# A minibinder against a Paenibacillus AraC family domain

The surface this binder covers is a stretch of β-strands set with aromatic and aliphatic side chains, bordered by loops and short helices. It belongs to an AraC family ligand binding domain-containing protein from an unclassified Paenibacillus. The binder is a helical miniprotein of 92 residues that lays its first two helices across the site.

Target sequence: MKQLFEPVVFEEHQTLVWDYIIYTDDYYKGYYHWHQCCEIMFLHGGQGNVVVNQQMYDIRRGMLFFFQPYQLHRIYSEVSPACPFERSIFYIDPYVAENLLEGFSKRKATIILKLSQN

Starting binder: DEDEEEEEEEIAQIPKDLFLRVVGEFDKKGNKDQELLLLALKYALIAIFLVLDSDEEDEKELEKVEKKIEDRLSDDDGKIKKIFKEMKDVVK

The predicted pose of the binder on its target:
């Protein structure tokens, strides 16, 4: 199974890189990859699955996925004009992500784990 | 009562949608205030959690983040200010 390191380029003084809305309705080929930064994905539509931490989760509209730095993940979507894969993705500098997550650390045992899988 | 959990899940989508509207305003203006966008993201995530599961510590953190956002917004951020007002109403 191919695993691909795909670094995200942050410009000088940039702490976020994002794609506001990504819409795919013809072909989507998922592969395992990982990167140096946090990734937050907001799922707006689509069918398929996410594989992270060697667990598979069926994707549904409204899900939030949080991928840690260097966390291997794969998204597979069965796309068509009738069932497009639509999402927003945010890549976050891990030093900044530490501050972002500080308020959530007490929820890890009950909620943050679900968010990384959502 | 049968739809109560489904209603909460739909309400939790509101802070997400409002945050994405903030991102859209940043894209339109080429806004470079990365700290404001990070604060908006944190606010939206805490708001989602509070809709799904009330928590006193999350409420306190939300108030701190709200204050930081309000202190950072400028006169040119009128649309963003309106979006944050809508987001605050969701958690109250």
């Amino acid at each position: 199974m191919k695993q691909l390191f795909e670094p995200v380029v942050f410009e000088e003084h940039q702490t976020l890189v994002w794609d506001y809305i990504i819409y795919t309705d013809d072909y989507y080929k998922g592969y395992y990859h990982w990167h140096q930064c946090c990734e937050i994905m907001f799922l707006h539509g689509g069918q398929g699955n996410v594989v992270v931490n060697q667990q598979m989760y069926d994707i549904r509209r409204g899900m939030l996925f949080f991928f840690q730095p260097y966390q291997l993940h794969r998204i597979y979507s069965e796309v068509s004009p009738a069932c497009p894969f639509e999402r927003s993705i945010f890549y976050i500098d891990p030093y900044v992500a530490e501050n972002l997550l500080e308020g959530f650390s007490k929820r890890k045992a009950t909620i943050i784990l679900k968010l990384s899988q959502n | 009562d049968e739809d109560e959990e489904e209603e909460e899940e739909e309400i939790a989508q509101i802070p997400k949608d409002l945050f994405l509207r903030v991102v859209g305003e940043f894209d339109k203006k080429g806004n470079k205030d990365q700290e404001l966008l990070l604060l908006a993201l944190k606010y939206a995530l805490i708001a989602i959690f509070l809709v799904l599961d009330s928590d006193e510590e999350d409420e306190k953190e939300l108030e701190k983040v709200e204050k930081k956002i309000e202190d950072r917004l400028s006169d040119d951020d009128g649309k963003i200010k309106k979006i944050f007002k809508e987001m605050k109403d969701v958690v109250k």

Every structure and binding effect described here is predicted by computation, not measured. Each mutant is built on the best design so far, called the template, and compared with it.

## Helix 1 and the target's strands

The first mutant has serine in place of the binder's Leu20 and phenylalanine in place of Arg21. The pair leaves the predicted hold on the target looser, so the template stands. Ser20 keeps the leucine's backbone hydrogen bond and packing with target Tyr20 but loses target Phe90. Arg21 only grazes that tyrosine, and Phe21 finds no steady partner. The binder also shifts, forming salt bridges to target Arg60 and Arg61 while giving up other contacts. Lost hydrophobic packing is a plausible cause, though the edits cannot be separated.

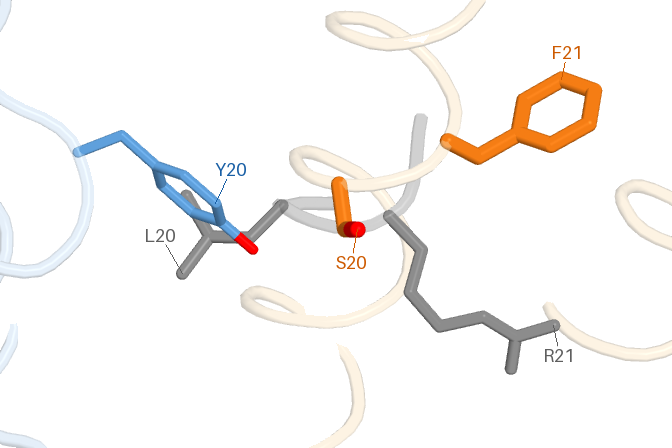
Serine and phenylalanine in place of Leu20 and Arg21 near target Tyr20, with the old binder laid onto the new pose, old side chains gray, new ones orange and target residues blue. Only one of the repeated predictions is pictured each time, with dashes for its possible hydrogen bonds; only those that persist from model to model count as bonds in the text.

Once serine in place of Asp27 and alanine in place of Leu41 are introduced, the design becomes a far weaker binder in the prediction, and both are dropped. In the template, Asp27 hydrogen-bonds to target Trp18 and Leu41 rests on target Ile40. The mutant cannot be placed on the target with any confidence, so it is unclear which shortened side chain matters more.

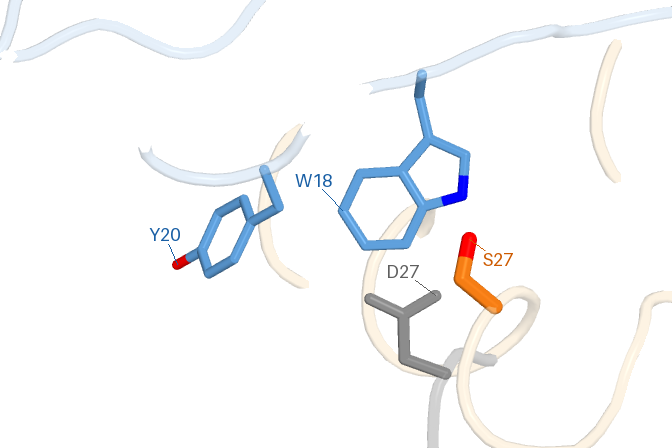
Serine in place of Asp27, with target Trp18 and Tyr20.

From what the model says, alanine in place of Gln13 likely enhances binding, and this mutant becomes the template. The glutamine hydrogen-bonds to the backbone of target Gly62, whereas the alanine lies against target Leu115. The binder's Lys16 also gains Leu115, its Glu9 meets target Lys114, and its Lys42 hydrogen-bonds to the backbone of target Leu100, although its Phe49 leaves target Arg107. A small nonpolar side chain may let helix 1 settle against the target's C-terminal stretch.

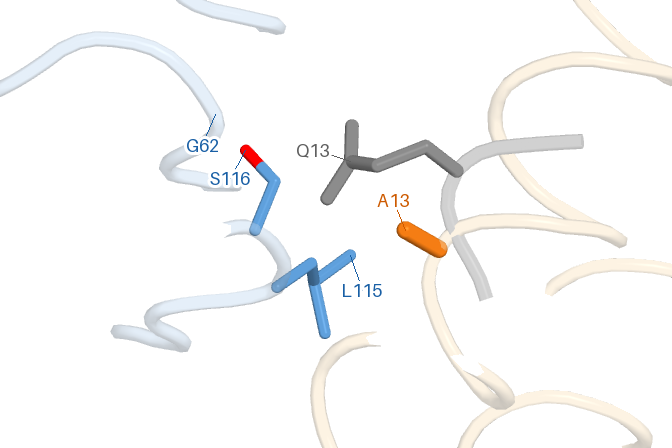
Alanine in place of Gln13, with target Gly62, Leu115 and Ser116.

Serine in place of Lys16 is likely a setback, and the lysine stays. Lys16 packs against target Phe42 and Leu115, while serine only brushes target Phe42 and Leu64. Lysine carries its charge at the end of a long hydrocarbon stem, and that stem probably supplies packing that serine is too short to offer.

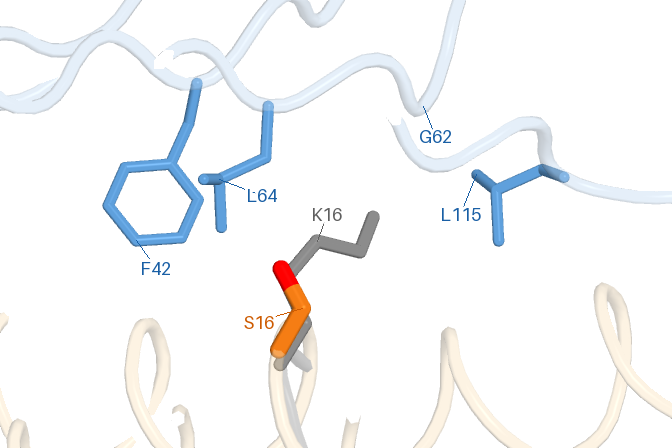
Serine in place of Lys16, with target Phe42, Gly62, Leu64 and Leu115.

## Helix 2 and the edges of the site

Aspartate in place of Ile46 leaves the modelled hold much looser, and the template is unchanged. The isoleucine sits against target Phe104, and with aspartate no reliable arrangement of the complex emerges. A carboxylate is costly to shield from water and is a poor partner for a phenyl ring, which may explain the result.

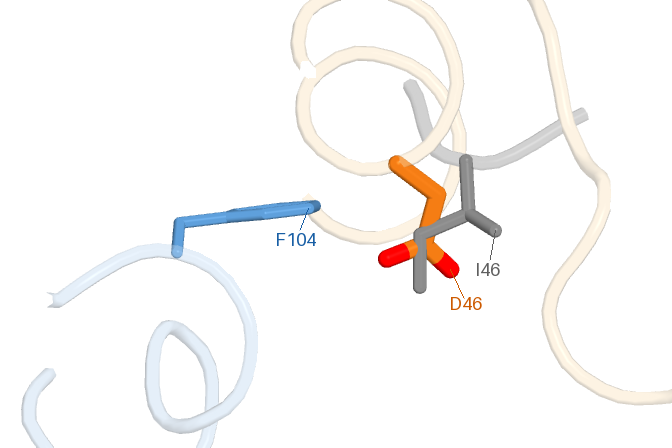
Aspartate in place of Ile46, with target Phe104.

With serine in place of Gln34 and tyrosine in place of Glu35, the design becomes a much weaker predicted binder, so neither edit is kept. Gln34 touches target Gln14 and hydrogen-bonds to target Thr15 and Leu16, including their backbones, while Glu35 has no steady partner. The mutant's position on the target is uncertain. Serine may be too short to reach that backbone, but the tyrosine could also contribute.

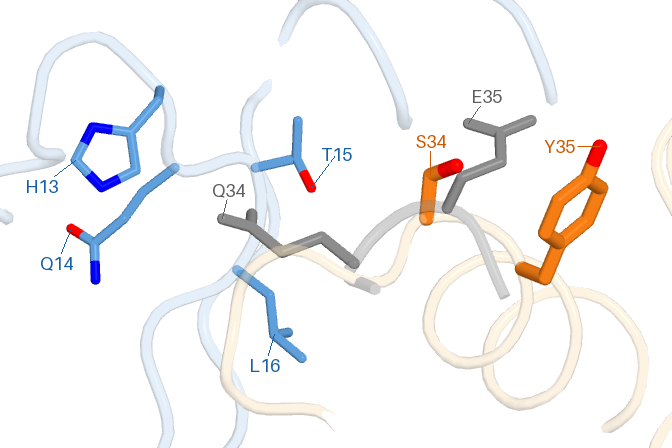
Serine and tyrosine in place of Gln34 and Glu35, with target His13, Gln14, Thr15 and Leu16.

## Around the target's Trp18 and Tyr20

According to the model, tryptophan in place of Asp27 likely diminishes binding a great deal, and it is discarded. Asp27 hydrogen-bonds to target Trp18 and touches target Tyr20. The tryptophan packs on target Leu16 and Trp18 instead, and the binder moves. Its Glu9 and Lys16 lose target Leu115, and Lys16 ends up near the like charge of target Arg61. The bulky ring seems to gain local packing at the expense of the wider fit.

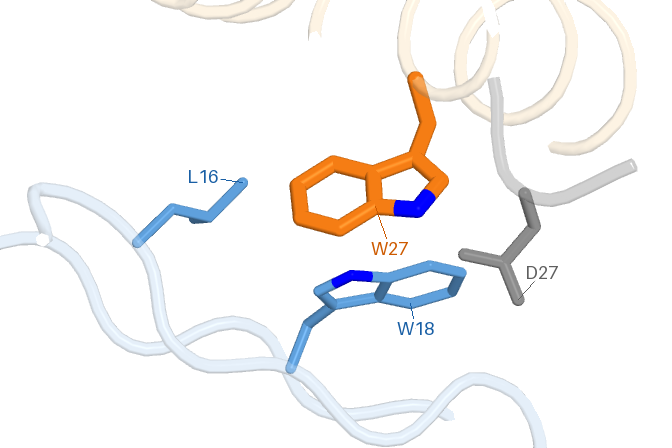
Tryptophan in place of Asp27 near target Leu16 and Trp18, with the old binder laid onto the new pose.

Alanine in place of Val23, together with aspartate in place of Phe49, is likely an improvement, and both edits pass into the template. Though smaller, Ala23 keeps target Tyr20 and Phe90 and adds target Trp18. Phe49 packs on target Phe104, Lys106, Ile111 and Leu113, whereas Asp49 has no steady contact.

Elsewhere, the binder's Phe26 gains target Trp18, its Leu41 gains target Phe42 and its Leu20 trades target Phe90 for His44, while its Ile46 leaves target Phe104. Alanine may let helix 1 sit closer to the aromatic rings, but neither edit can be credited alone.

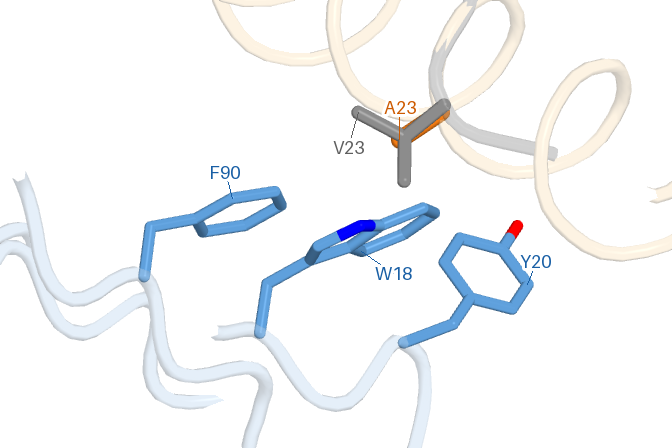
Alanine in place of Val23, with target Trp18, Tyr20 and Phe90.

## Beside the target's C-terminal stretch

Methionine in place of Glu9 leaves the computed hold about as it was, and the template keeps its glutamate. Glu9 just grazes target Leu115. Methionine packs on target Leu113, while the binder's Leu41 loses target Phe42. A hydrophobic contact this far out on the rim appears to bring little net benefit.

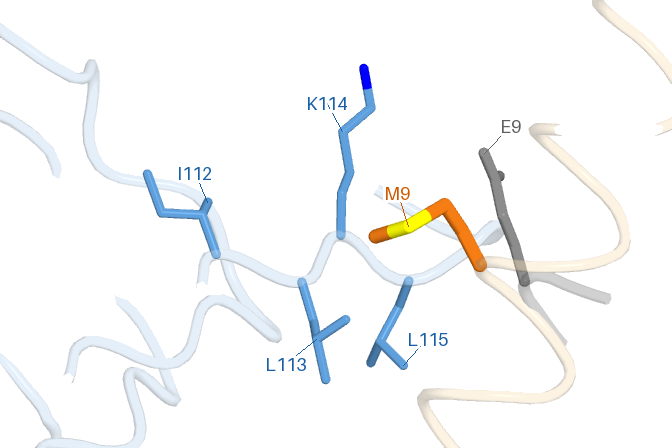
Methionine in place of Glu9, with target Ile112, Leu113, Lys114 and Leu115.

## The hydrophobic middle of the interface

Once glycine in place of Ala23 and threonine in place of Leu38 are introduced, the design is expected to bind far more weakly, and both are set aside. Ala23 meets target Trp18, Tyr20 and Phe90, but glycine hardly reaches even Trp18. Leu38 packs on target Ile92 and Leu101, while threonine only skims target Thr15, Leu16, Val96 and Leu100. The binder shifts as well. Both edits remove nonpolar surface and are less favorable in a helix, so either could be responsible.

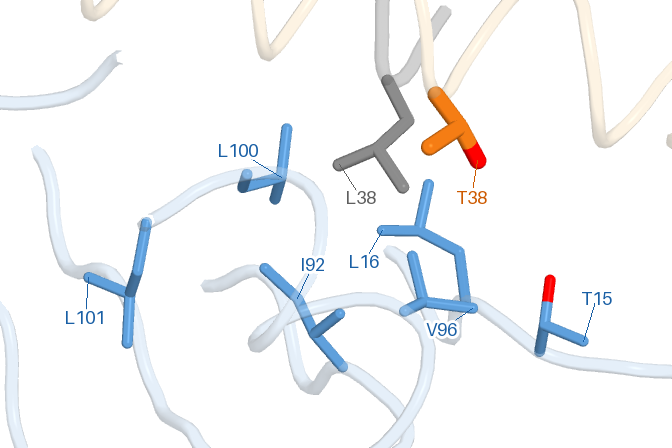
Threonine in place of Leu38, with target Thr15, Leu16, Ile92, Val96, Leu100 and Leu101.

The model suggests that isoleucine in place of Leu37 with valine in place of Leu45 sharply diminishes binding, so the leucines remain. Ile37 retains the leucine's contacts with target Leu16 and Trp18, but Val45 no longer reaches target Phe104. That gap may matter, as may putting two β-branched residues into one helix.

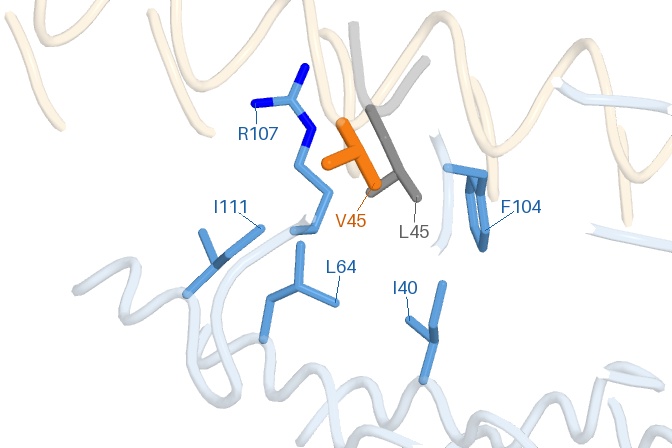
Valine in place of Leu45, with target Ile40, Leu64, Phe104, Arg107 and Ile111.

Glutamate in place of Asp27, paired with alanine in place of Leu41, is likely a major setback and is not carried forward. Either acid at position 27 rests on target Tyr20. Leu41, however, spans target Ile40, Phe42 and Phe90, and alanine only grazes Ile40. Both mutants containing Ala41 fare badly, which points to lost packing there, although each also alters position 27.

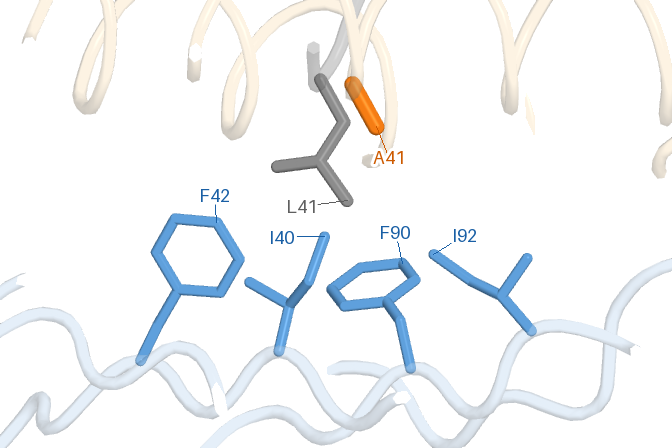
Alanine in place of Leu41, with target Ile40, Phe42, Phe90 and Ile92.

## The rim near the target's Arg107

Glutamate in place of Asp49 and leucine in place of Asp58 leave the predicted hold essentially where it was, and the template stays. Neither aspartate has a steady partner. Glu49 packs on target Phe104 and forms a salt bridge with target Arg107, and Leu58, in helix 3, touches target Gly103. Meanwhile the binder's Leu41 loses target Phe42. Salt bridges near solvent often gain little over contact with water, which may be the case here.

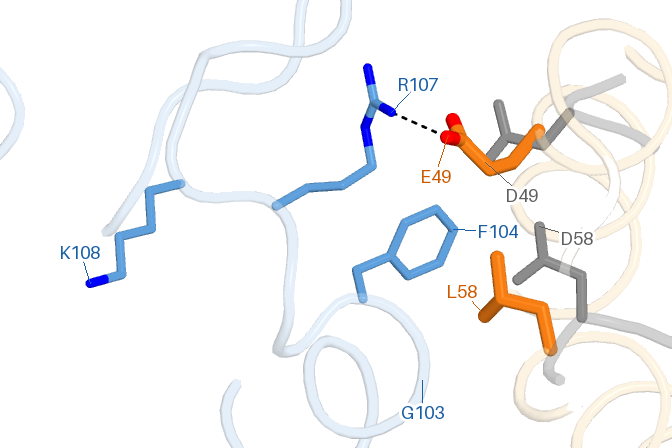
Glutamate and leucine in place of Asp49 and Asp58, with target Gly103, Phe104, Arg107 and Lys108.

## Both helices against the target's strands

With asparagine in place of Leu37, the design becomes a far weaker binder in the model, and the edit is dropped. Leu37 lies against target Leu16 and Trp18, and the mutant has no dependable placement on the target. Asparagine is close to leucine in size, so the likely trouble is a polar amide in a greasy spot.

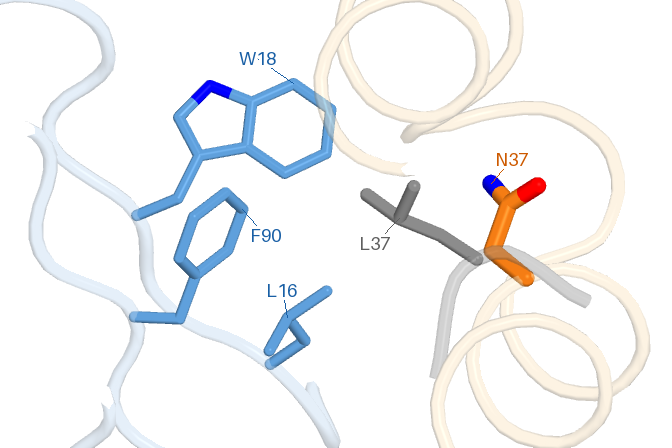
Asparagine in place of Leu37, with target Leu16, Trp18 and Phe90.

From what the model says, threonine in place of Leu20 likely cuts binding severely, so leucine is retained. Threonine preserves the backbone hydrogen bond to target Tyr20 and the contact with target His44, but loses target Phe42. The binder's Phe26 also comes off target Trp18. As with serine earlier, a short polar side chain seems unable to replace leucine's aromatic packing.

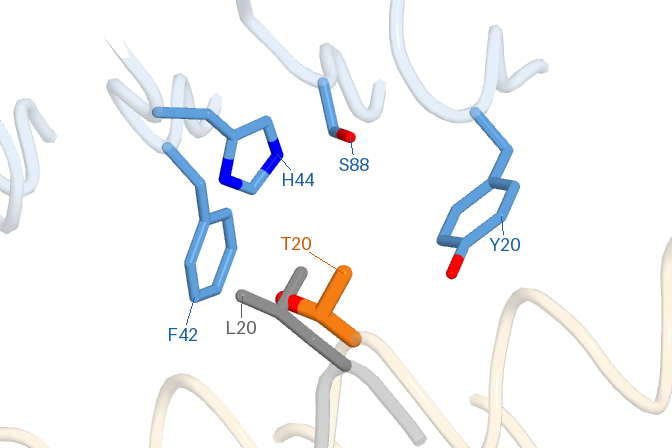
Threonine in place of Leu20, with target Tyr20, Phe42, His44 and Ser88.

Leucine in place of Gln34 is likely a large step backward, and the template holds. In this template Gln34 only lightly touches target Thr15 and Leu16, and leucine is just as tentative against target Leu16 and Trp18. The binder's Leu41 loses target Phe42, but these small changes do not explain so large a drop. Glutamine's ability to hydrogen-bond to target backbone, seen in earlier templates, may be relevant.

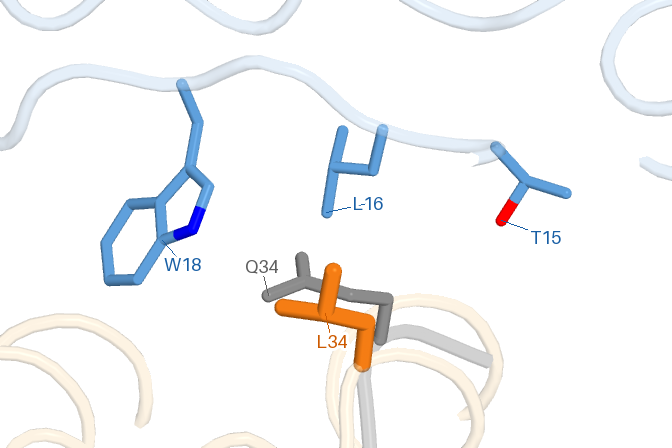
Leucine in place of Gln34, with target Thr15, Leu16 and Trp18.

Leucine in place of Ala23 and phenylalanine in place of Leu41 leave the computed hold far looser, and neither is adopted. Leu23 keeps target Trp18 and Tyr20 but loses Phe90. Phe41 keeps target Ile40 and Phe90, trading Phe42 for Ile92 and Leu100, and the binder's Phe26 loses target Trp18. Enlarging both side chains may overfill the space between the helices and the strands.

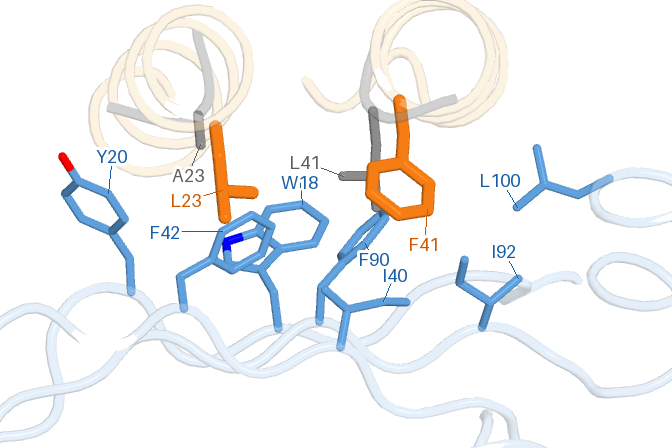
Phenylalanine and leucine in place of Leu41 and Ala23, with target Trp18, Tyr20, Ile40, Phe42, Phe90, Ile92 and Leu100.

Once tryptophan in place of Ala23 is introduced, the design becomes a weaker predicted binder, so alanine stays. Tryptophan keeps target Trp18, Tyr20 and Phe90 and adds Phe42, Ser88 and Ile89, and the binder's Asp27 regains its hydrogen bond to Trp18. Yet the binder's Phe19 loses target Phe90 and its Leu41 loses target Phe42. The large ring appears to win its contacts by displacing its neighbors.

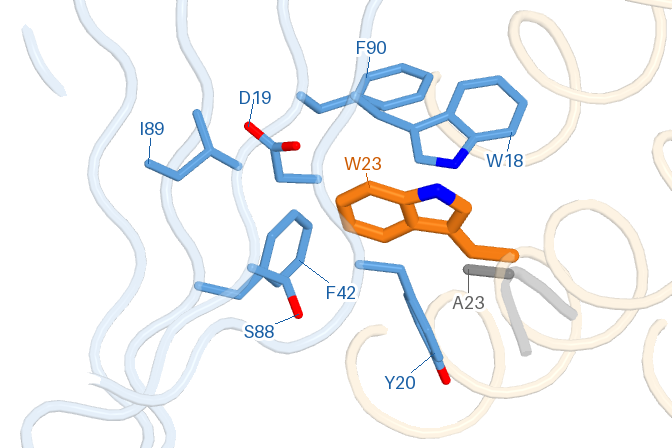
Tryptophan in place of Ala23, with target Trp18, Tyr20, Phe42, Ser88, Ile89 and Phe90.

## The complex as a whole

The best design has alanine in place of Gln13, alanine in place of Val23 and aspartate in place of Phe49. It is predicted to bind far better than the starting design, with a confidently modelled interface.

Final binder: DEDEEEEEEEIAAIPKDLFLRVAGEFDKKGNKDQELLLLALKYALIAIDLVLDSDEEDEKELEKVEKKIEDRLSDDDGKIKKIFKEMKDVVK

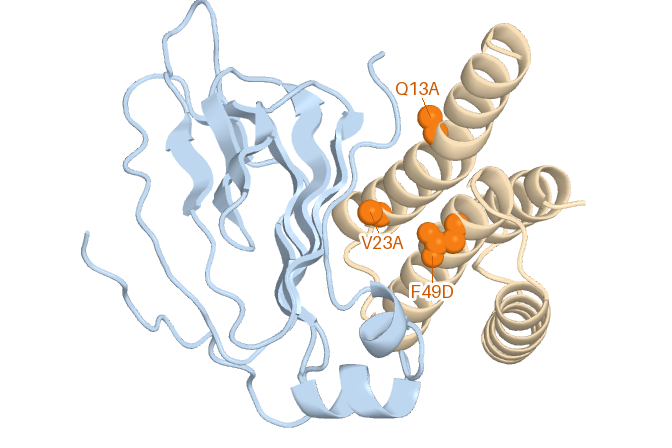
The whole final complex, with the target pale blue, the binder pale orange and side chains that differ from the start as orange spheres.

## What this target wants

The predictions favor closely fitted nonpolar packing over target Trp18, Tyr20, Phe42 and Phe90. On binder helix 1, that means a long side chain at Lys16, aromatic rings at Phe19 and Phe26, leucine at 20 and alanine at 13 and 23. On helix 2, they favor leucines at 37, 38, 41 and 45, covering the target from Leu16 to Phe104, though the evidence for 38, 41 and 45 comes from paired edits. They also favor keeping Asp27, Gln34 and Ile46, while Lys42 supplies a hydrogen bond to the backbone of target Leu100.

The edits to avoid, by these predictions, are short or polar replacements for those leucines, an acid at 46, and bulky side chains at 23 or 27. Binder rim positions 9, 49 and 58 look more tolerant, but extra contacts there bring no clear predicted gain.